Designing a minibinder for an Enterococcus protein

The target is the integron-associated effector binding protein domain-containing protein from Enterococcus.

Target sequence: MLKIVEREAQTVYGWITTLQSTNSPEELAEISKQKMRAKEAYASKVEGDLLAVNAVIDGDQCYLVGNTDSAETRPSVFELPTGSYACFELSYTDQVELDQLIGQSYGELMQNDTYQIAGNFNLEEYTGVGKVSFYAPVKKKAE

Starting binder sequence: MTEAVRRLMQAFIDQDPDMSEMMLYYGFKSVLRLRGVEGIEEIAEEFHRQLMERVEELRRAERQ

Modelled complex:
Amino acid sequence: MLKIVEREAQTVYGWITTLQSTNSPEELAEISKQKMRAKEAYASKVEGDLLAVNAVIDGDQCYLVGNTDSAETRPSVFELPTGSYACFELSYTDQVELDQLIGQSYGELMQNDTYQIAGNFNLEEYTGVGKVSFYAPVKKKAE
Amino acid sequence: MTEAVRRLMQAFIDQDPDMSEMMLYYGFKSVLRLRGVEGIEEIAEEFHRQLMERVEELRRAERQ
């Protein structure tokens, strides 16, 4: 059962990591390490909320880690638009597992009869130890 | 099932180029698993190869 949530526009202020491309699927774990390290670096400097945005920017796979508080020390900005989002509440024990669960969420979206993916980004909202709310923008399919 | 799998693979390849390769790869494998497809690893390796070819094509187009 797909959970749909309406979100108001929100700005994330953070740091961007450009994620590597891979030559084979075995190398995807290295991407997971990049994402984990980016979040660890953020958490070592910032107390409180952690948001992560996956987006393709100028052809590059980018991972922005930040929060909604504006700060000069977090100069990279991503604007999350108002709209409908599919929401998946995920529990994980390590980054590779989390990335697999995020992919599984997308697989479910690709098979949904009512909604389709409607954007070039998604959001990871960390809600506790080993817990994240994953949001992907969606819109209803045309009849 | 081979033809059905090919259509599924193409649907993921044709999906928004703004999605990450990791999400598309794991998502495709997840759907194959749910459908009980045999030989998932071999099919997923072919998918990854086609996906990266598509990503590189799009990257070149943006560089103009």

Every structure and effect on binding described here comes from computation, not experiment.

What happens when the binder has tyrosine in place of Phe12 and leucine in place of Glu21? Prediction: computed binding goes down. In helix 1, Tyr12 keeps the contact with target Met110 and adds Tyr106. In helix 2, Leu21 gives up glutamate's hydrogen bond to target Thr22 and its packing against Leu28. Binder Arg59 also loses its hydrogen bond to target Ser21. Either edit could be responsible, and neither is kept.

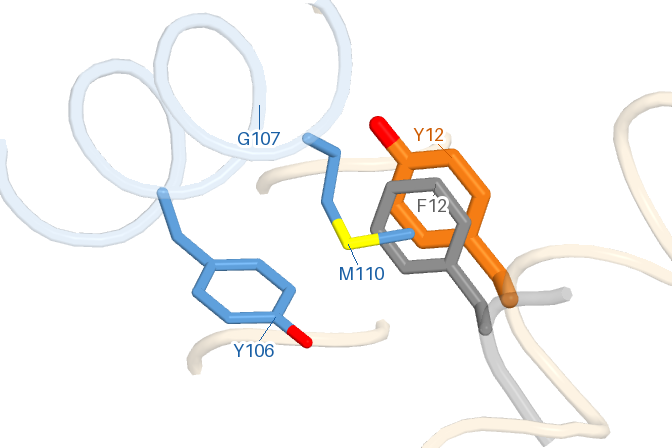
Tyrosine in place of binder Phe12 near target Tyr106 and Met110, with the old side chain gray, the new one orange and target residues blue. Each close-up shows one of several predicted models, with close polar atoms joined by dashes; the text follows the consensus of the predictions, so the two can differ.

What about glutamine in place of Met23, in helix 2? Prediction: computed binding holds about level. The similarly sized but polar glutamine still lies against target Ile102 and Tyr106, loses Asn54 and hydrogen bonds to Asn122. The new bond may offset the lost packing, and the starting design stays.

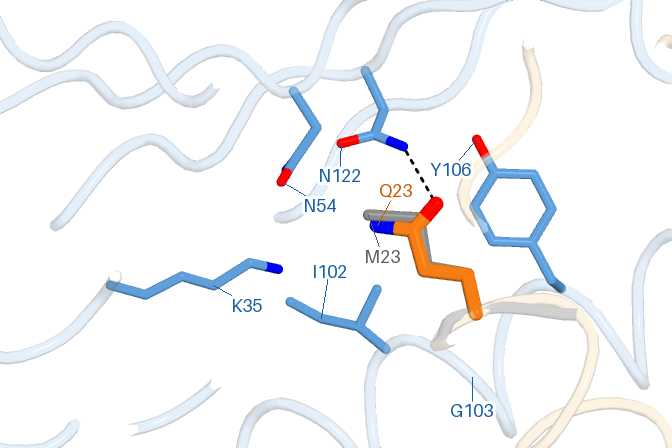
Glutamine in place of binder Met23, with target Asn54, Ile102, Tyr106 and Asn122.

How does the binder fare with arginine in place of Ser20 and tryptophan in place of Tyr26? Prediction: a large loss in computed binding. Originally, loop residue Ser20 grazes target Gln61, while Tyr26 in helix 2 rests against target Leu28, Asp99 and Gln100. Both replacements add bulk, but the variant cannot be placed reliably on the target, so no new contacts explain the loss.

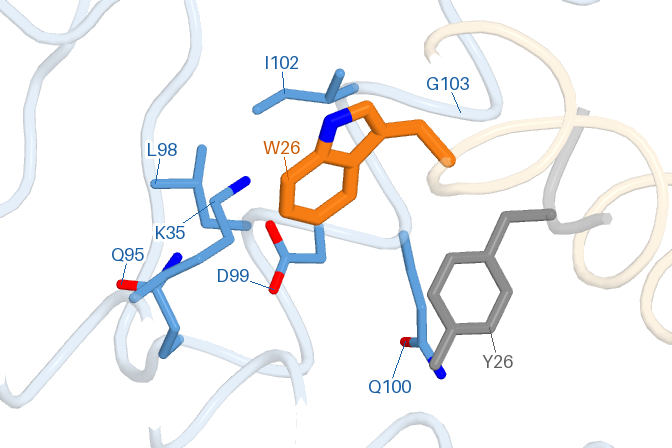
Tryptophan in place of binder Tyr26, with the variant laid onto the earlier pose near target Asp99, Gln100 and Ile102.

What comes of lysine in place of Phe12 and arginine in place of Met52? Prediction: the modelled interface deteriorates sharply. Phe12's contact with target Met110 goes, as does the faint contact of Met52, in helix 3, with target Ser21 and Thr22. Neither charged replacement finds a lasting partner. The binder shifts, bringing its Phe28 and Ile43 against Met110, and its His48 loses a hydrogen bond to target Thr22.

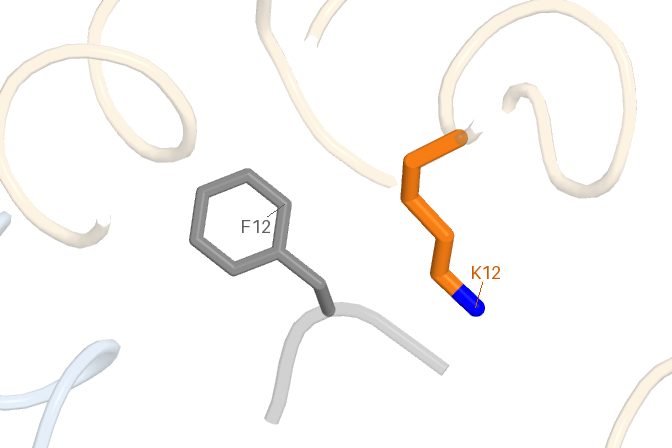
Lysine in place of binder Phe12, with the old binder laid onto the new pose and no target residue close enough to draw.

What if the binder carries glutamine in place of Ala11 and leucine in place of Tyr26? Prediction: the pair is expected to reduce affinity. Where alanine hardly reaches target Met110, Gln11 packs against it and hydrogen bonds to its backbone. Leu26 retains target Leu28 and Asp99 but loses Gln100, and binder Arg59 lets go of target Ser21. Leucine may cover this patch less well than an aromatic ring, though its effect is not isolated.

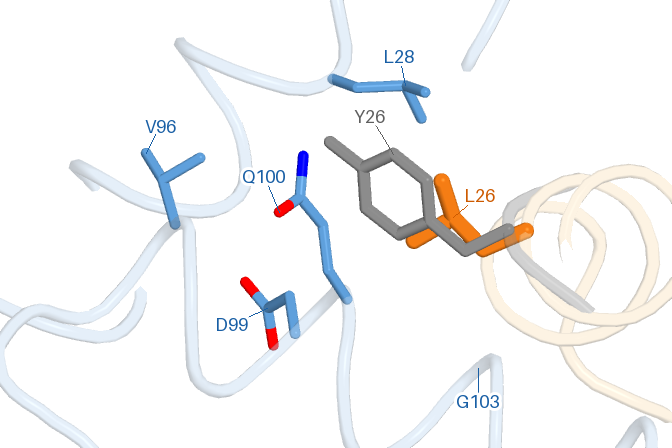
Leucine in place of binder Tyr26, with target Leu28, Asp99 and Gln100.

What do valine in place of Met19 and proline in place of Glu21 do? Prediction: computed binding goes up. In the loop, Val19 keeps target Tyr106 but loses Ile117. Pro21 gives up target Thr22 and Leu28 and only brushes Gln61, while binder Arg59 moves its hydrogen bond from target Ser21 to the Gly59 backbone. These contacts do not readily explain the gain, though proline may steady the start of helix 2. Both edits are carried forward.

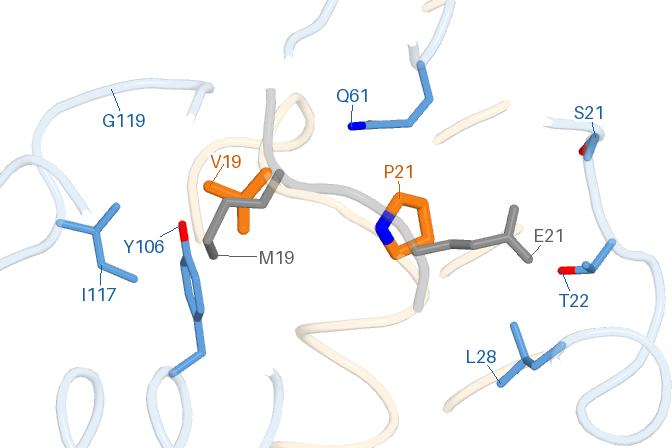
Valine and proline in place of binder Met19 and Glu21, with target Thr22, Gln61, Tyr106 and Ile117.

How about valine in place of Arg35 and phenylalanine in place of His48? Prediction: the modelled interface is about as good as before. In helix 2, Val35 loses arginine's hydrogen bond to target Gln111. In helix 3, Phe48 cannot make histidine's hydrogen bond to target Thr22, but still packs against Thr22, Ser24 and Pro25 and adds Asn23 and Leu28. Broader packing may balance the lost bonds. Neither edit is kept.

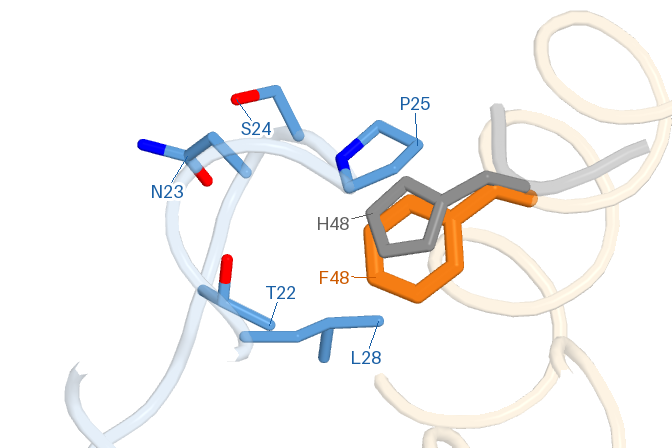
Phenylalanine in place of binder His48, with target Thr22 through Pro25 and Leu28.

What follows from methionine in place of Phe12 and isoleucine in place of Tyr25? Prediction: the variant is strongly disfavored by the calculation. Met12 still meets target Met110. In helix 2, Ile25 keeps target Leu28 but loses Pro25, and binder His48 no longer hydrogen bonds to target Thr22. Aromatic rings often sit well against proline, so losing the tyrosine is a plausible cause, although both edits remove a ring.

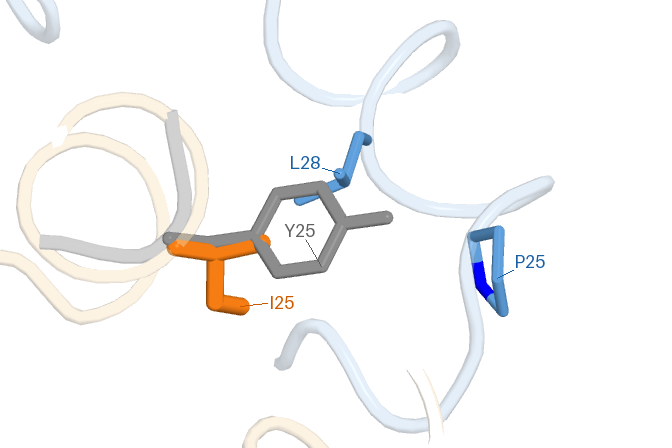
Isoleucine in place of binder Tyr25, with target Pro25 and Leu28.

What does valine in place of His48 do? Prediction: computed binding goes down. Histidine spans target Thr22, Ser24 and Pro25 and hydrogen bonds to Thr22, whereas valine reaches only Pro25. Since the phenylalanine variant holds level without that bond, a ring's coverage may matter more here than the bond itself.

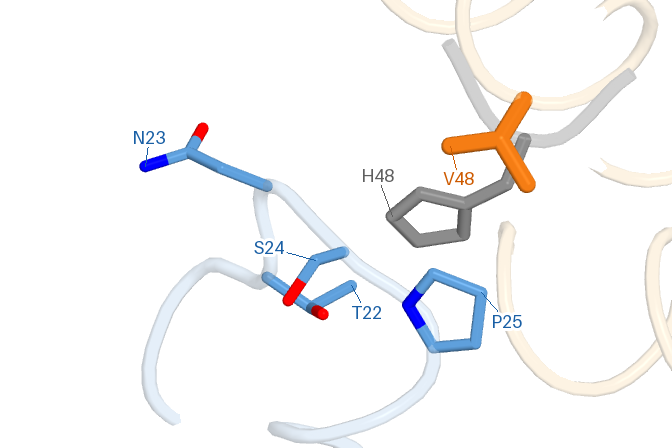
Valine in place of binder His48, with target Thr22 through Pro25.

What happens with tryptophan in place of both Gln15 and Met22? Prediction: a large loss in expected affinity. In helix 1, Trp15 adds target Tyr106 and Leu109 to glutamine's contacts with Met110 and Ile117. In helix 2, Trp22 keeps target Ile31 and Asp99 and exchanges Leu28 for Lys35 and Ile102. The rigid rings may fit poorly where flexible chains sat, even though they touch more of the target.

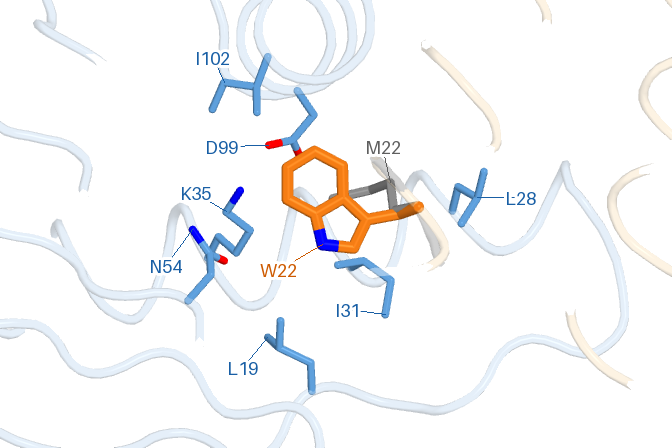
Tryptophan in place of binder Met22, with target Leu28, Ile31, Lys35, Asp99 and Ile102.

How does alanine in place of Met23 fare? Prediction: the edit is expected to enhance affinity. Alanine keeps target Tyr106 and gives up Asn54, Ile102 and Asn122, so contacts alone do not explain the result. A small, helix-friendly residue may let helix 2 settle more comfortably, which would also fit the lack of change with the longer glutamine. Ala23 joins the best design so far.

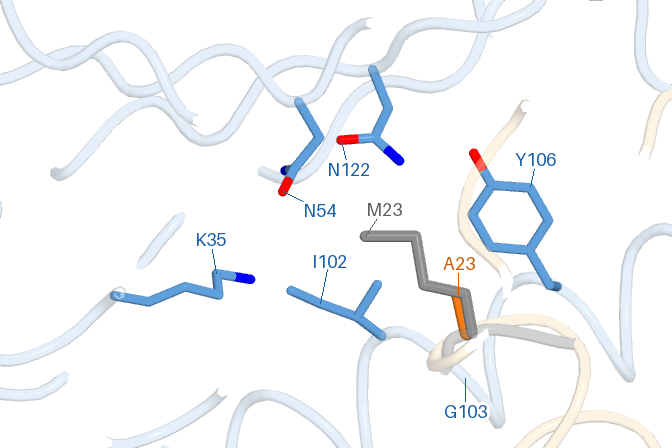
Alanine in place of binder Met23, with target Asn54, Ile102, Tyr106 and Asn122.

What about threonine in place of Gly27 and tyrosine in place of Arg63? Prediction: computed binding goes down steeply. Gly27, in helix 2, lies just within reach of target Gly103, Gln104 and Gly107, and Arg63, at the end of helix 3, skims target Asp60. The variant has no dependable bound arrangement. A branched side chain at position 27 may crowd the target helix, but the two edits cannot be separated.

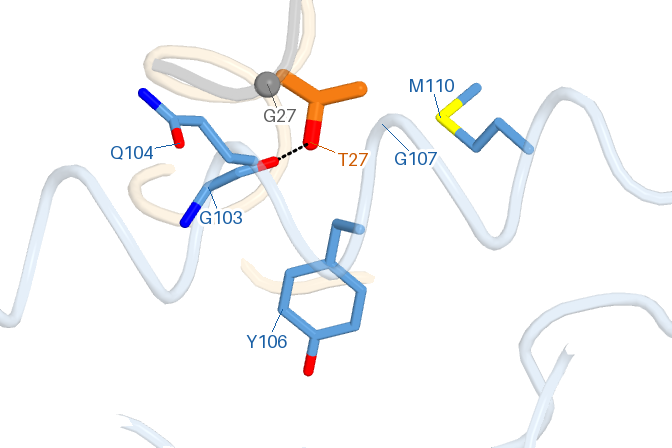
Threonine in place of binder Gly27, with target Gly103, Gln104 and Gly107.

What comes of glutamine in place of Met22 and tryptophan in place of Glu45? Prediction: expected affinity hardly changes. Gln22 retains target Leu28, Ile31 and Asp99 and hydrogen bonds to Ser32, Lys35, Asp99 and the Leu28 backbone. In helix 3, Trp45 removes a negative charge near target Glu26 and lies against Ser24 and Pro25. The cost of pulling polar groups from water may cancel these apparent benefits. The edits are not kept.

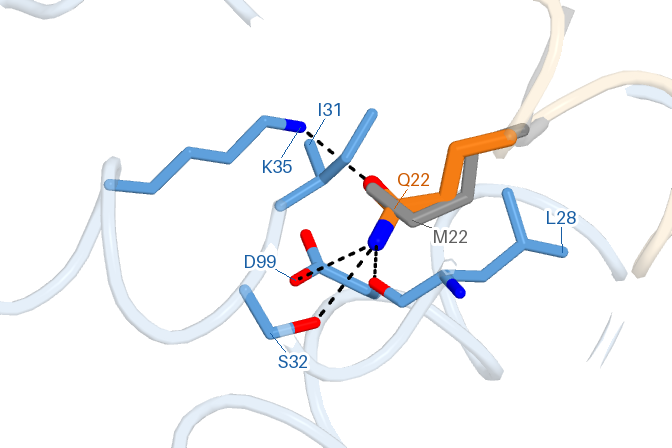
Glutamine in place of binder Met22, with target Leu28, Ile31, Ser32, Lys35 and Asp99.

What if the binder has serine in place of Gly27 and tyrosine in place of Glu62? Prediction: the modelled interface deteriorates. Ser27 presses against target Gly103 and Tyr106 and hydrogen bonds to the Gly107 backbone. In helix 3, Tyr62 covers target Val56, Asp58 and Gly59, where glutamate only grazes Gly59. Both variants that replace Gly27 lose ground, suggesting that space is tight there, although each carries another edit.

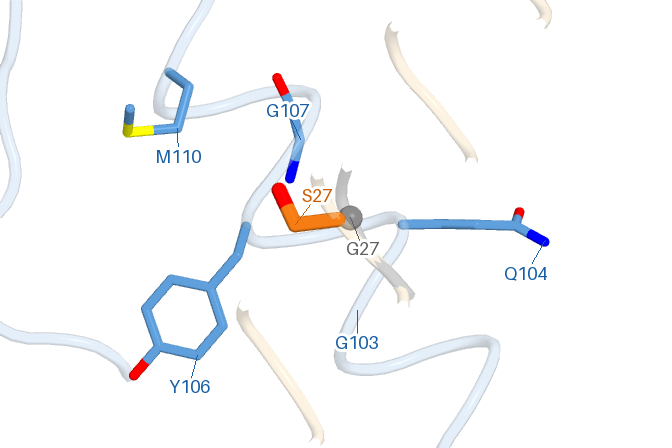
Serine in place of binder Gly27, with target Gly103, Tyr106 and Gly107.

What do alanine in place of Asp16 and lysine in place of Asp18 do? Prediction: the pair is favored by the calculation. Position 16, at the end of helix 1, trades a faint contact with target Asn120 for one with Val56. In the loop, Lys18 leaves target Val56 to lie along Ile117 and Gly119, hydrogen bonding to the Ile117 backbone. Binder Val19, Ser20 and Val55 gain contacts with target Ile117, Gln61 and Gly59, respectively. Lysine's reach may help, as may shedding negative charge. Both edits are carried forward.

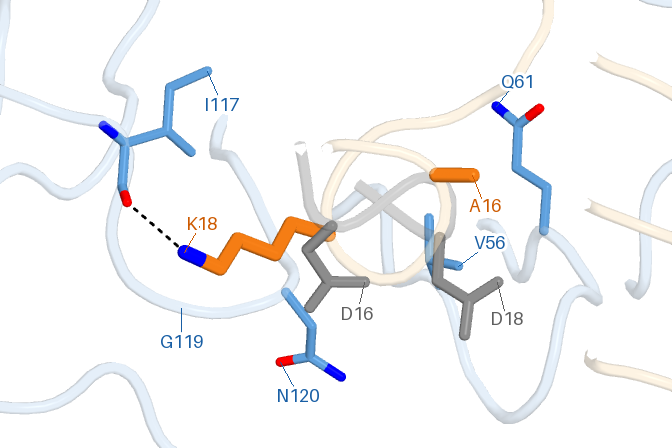
Alanine and lysine in place of binder Asp16 and Asp18, with target Val56, Ile117, Gly119 and Asn120.

How about glycine in place of Ala16 and phenylalanine in place of Leu58? Prediction: computed binding stays about the same. Gly16 loses alanine's marginal contact with target Val56, and Phe58, in helix 3, rests on target Gly59 as leucine does. Contacts elsewhere come and go, perhaps evening out. The best design so far keeps Ala16 and Leu58.

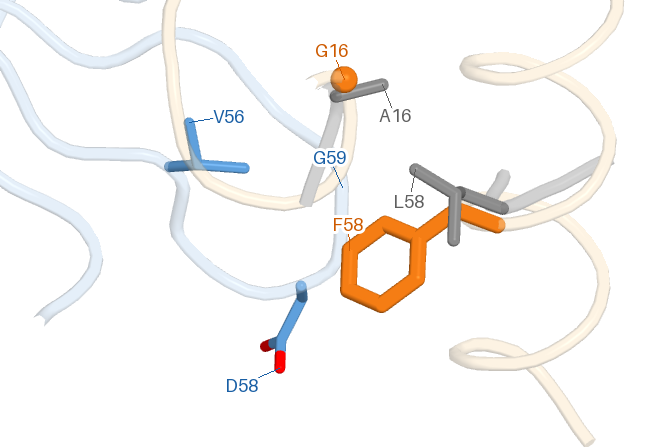
Glycine and phenylalanine in place of binder Ala16 and Leu58, with target Val56, Asp58 and Gly59.

What does tryptophan in place of Tyr26 do alone? Prediction: the calculation has no clear preference. Tryptophan keeps target Leu28 and Gln100 and loses Asp99, and the tyrosine stays. Tolerance of the larger ring casts suspicion on binder Arg20 in the earlier pairing, although the binder has since changed elsewhere.

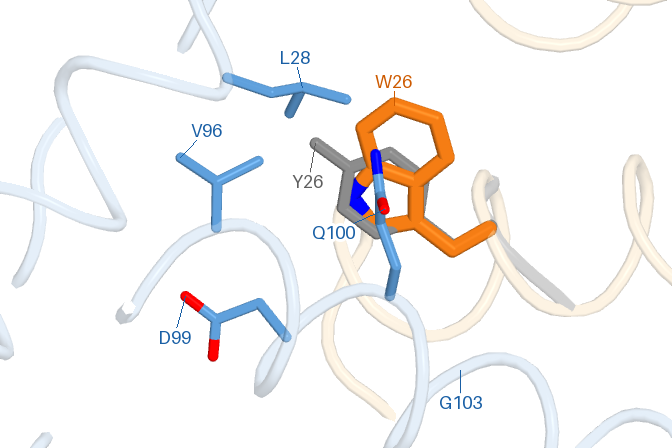
Tryptophan in place of binder Tyr26, with target Leu28, Asp99 and Gln100.

What follows from tyrosine in place of Ala11 and isoleucine in place of Leu34? Prediction: little change in expected affinity. Tyr11 turns alanine's slight contact with target Met110 into packing and a hydrogen bond to its backbone. In helix 2, Ile34 loses leucine's light touch on target Gln111. Both positions may be too peripheral to matter much, and neither edit is kept.

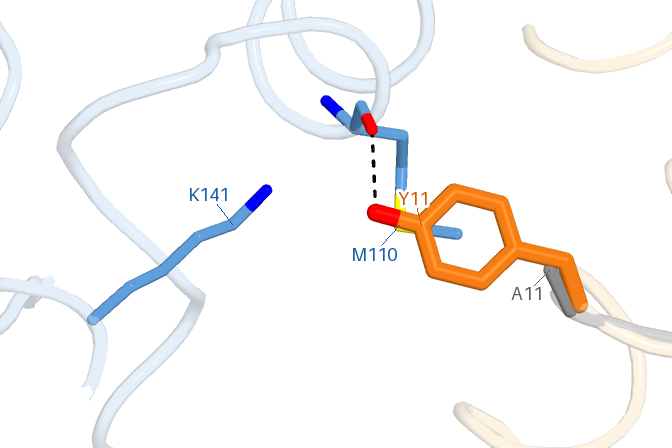
Tyrosine in place of binder Ala11, with target Met110 and Lys141.

The best design overall carries Ala16, Lys18, Val19, Pro21 and Ala23, which together give a large predicted gain over the start.

Final binder sequence: MTEAVRRLMQAFIDQAPKVSPMALYYGFKSVLRLRGVEGIEEIAEEFHRQLMERVEELRRAERQ

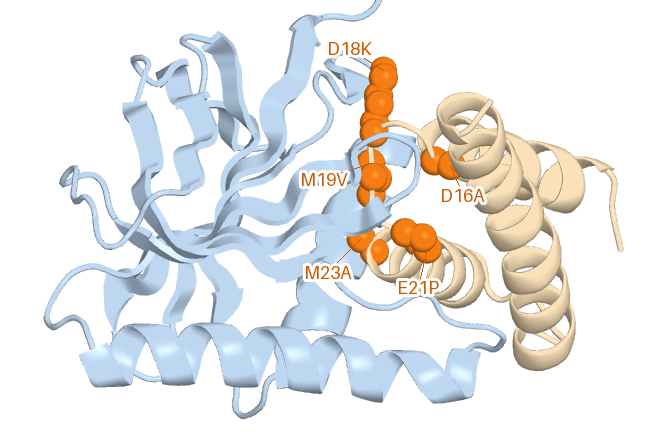
The final complex, with the target pale blue, the binder pale orange and side chains that differ from the start as orange spheres.

Against this target, the predictions favor small residues where binder helix 2 meets the target helix bearing Tyr106 and Gly107: alanine at 23 and, probably, glycine at 27. Around them, they favor rings on the binder: Phe12 against target Met110, Tyr25 against Pro25 and Leu28, tyrosine or tryptophan at 26 against Leu28 and Gln100, and histidine or perhaps phenylalanine at 48 along Thr22 to Pro25. Binder position 22 appears to suit a flexible methionine or glutamine beside target Leu28, Ile31 and Asp99. In and around the binder's loop, Val19 with Pro21 and Ala16 with Lys18 are favored as pairs, with the lysine reaching the backbone of target Ile117.

The predictions disfavor valine at binder position 48. With less certainty, because the edits come in pairs, they also argue against replacing Phe12 or Gly27, putting aliphatic side chains at 25 or 26, placing arginine at 20, and introducing tryptophans at 15 and 22.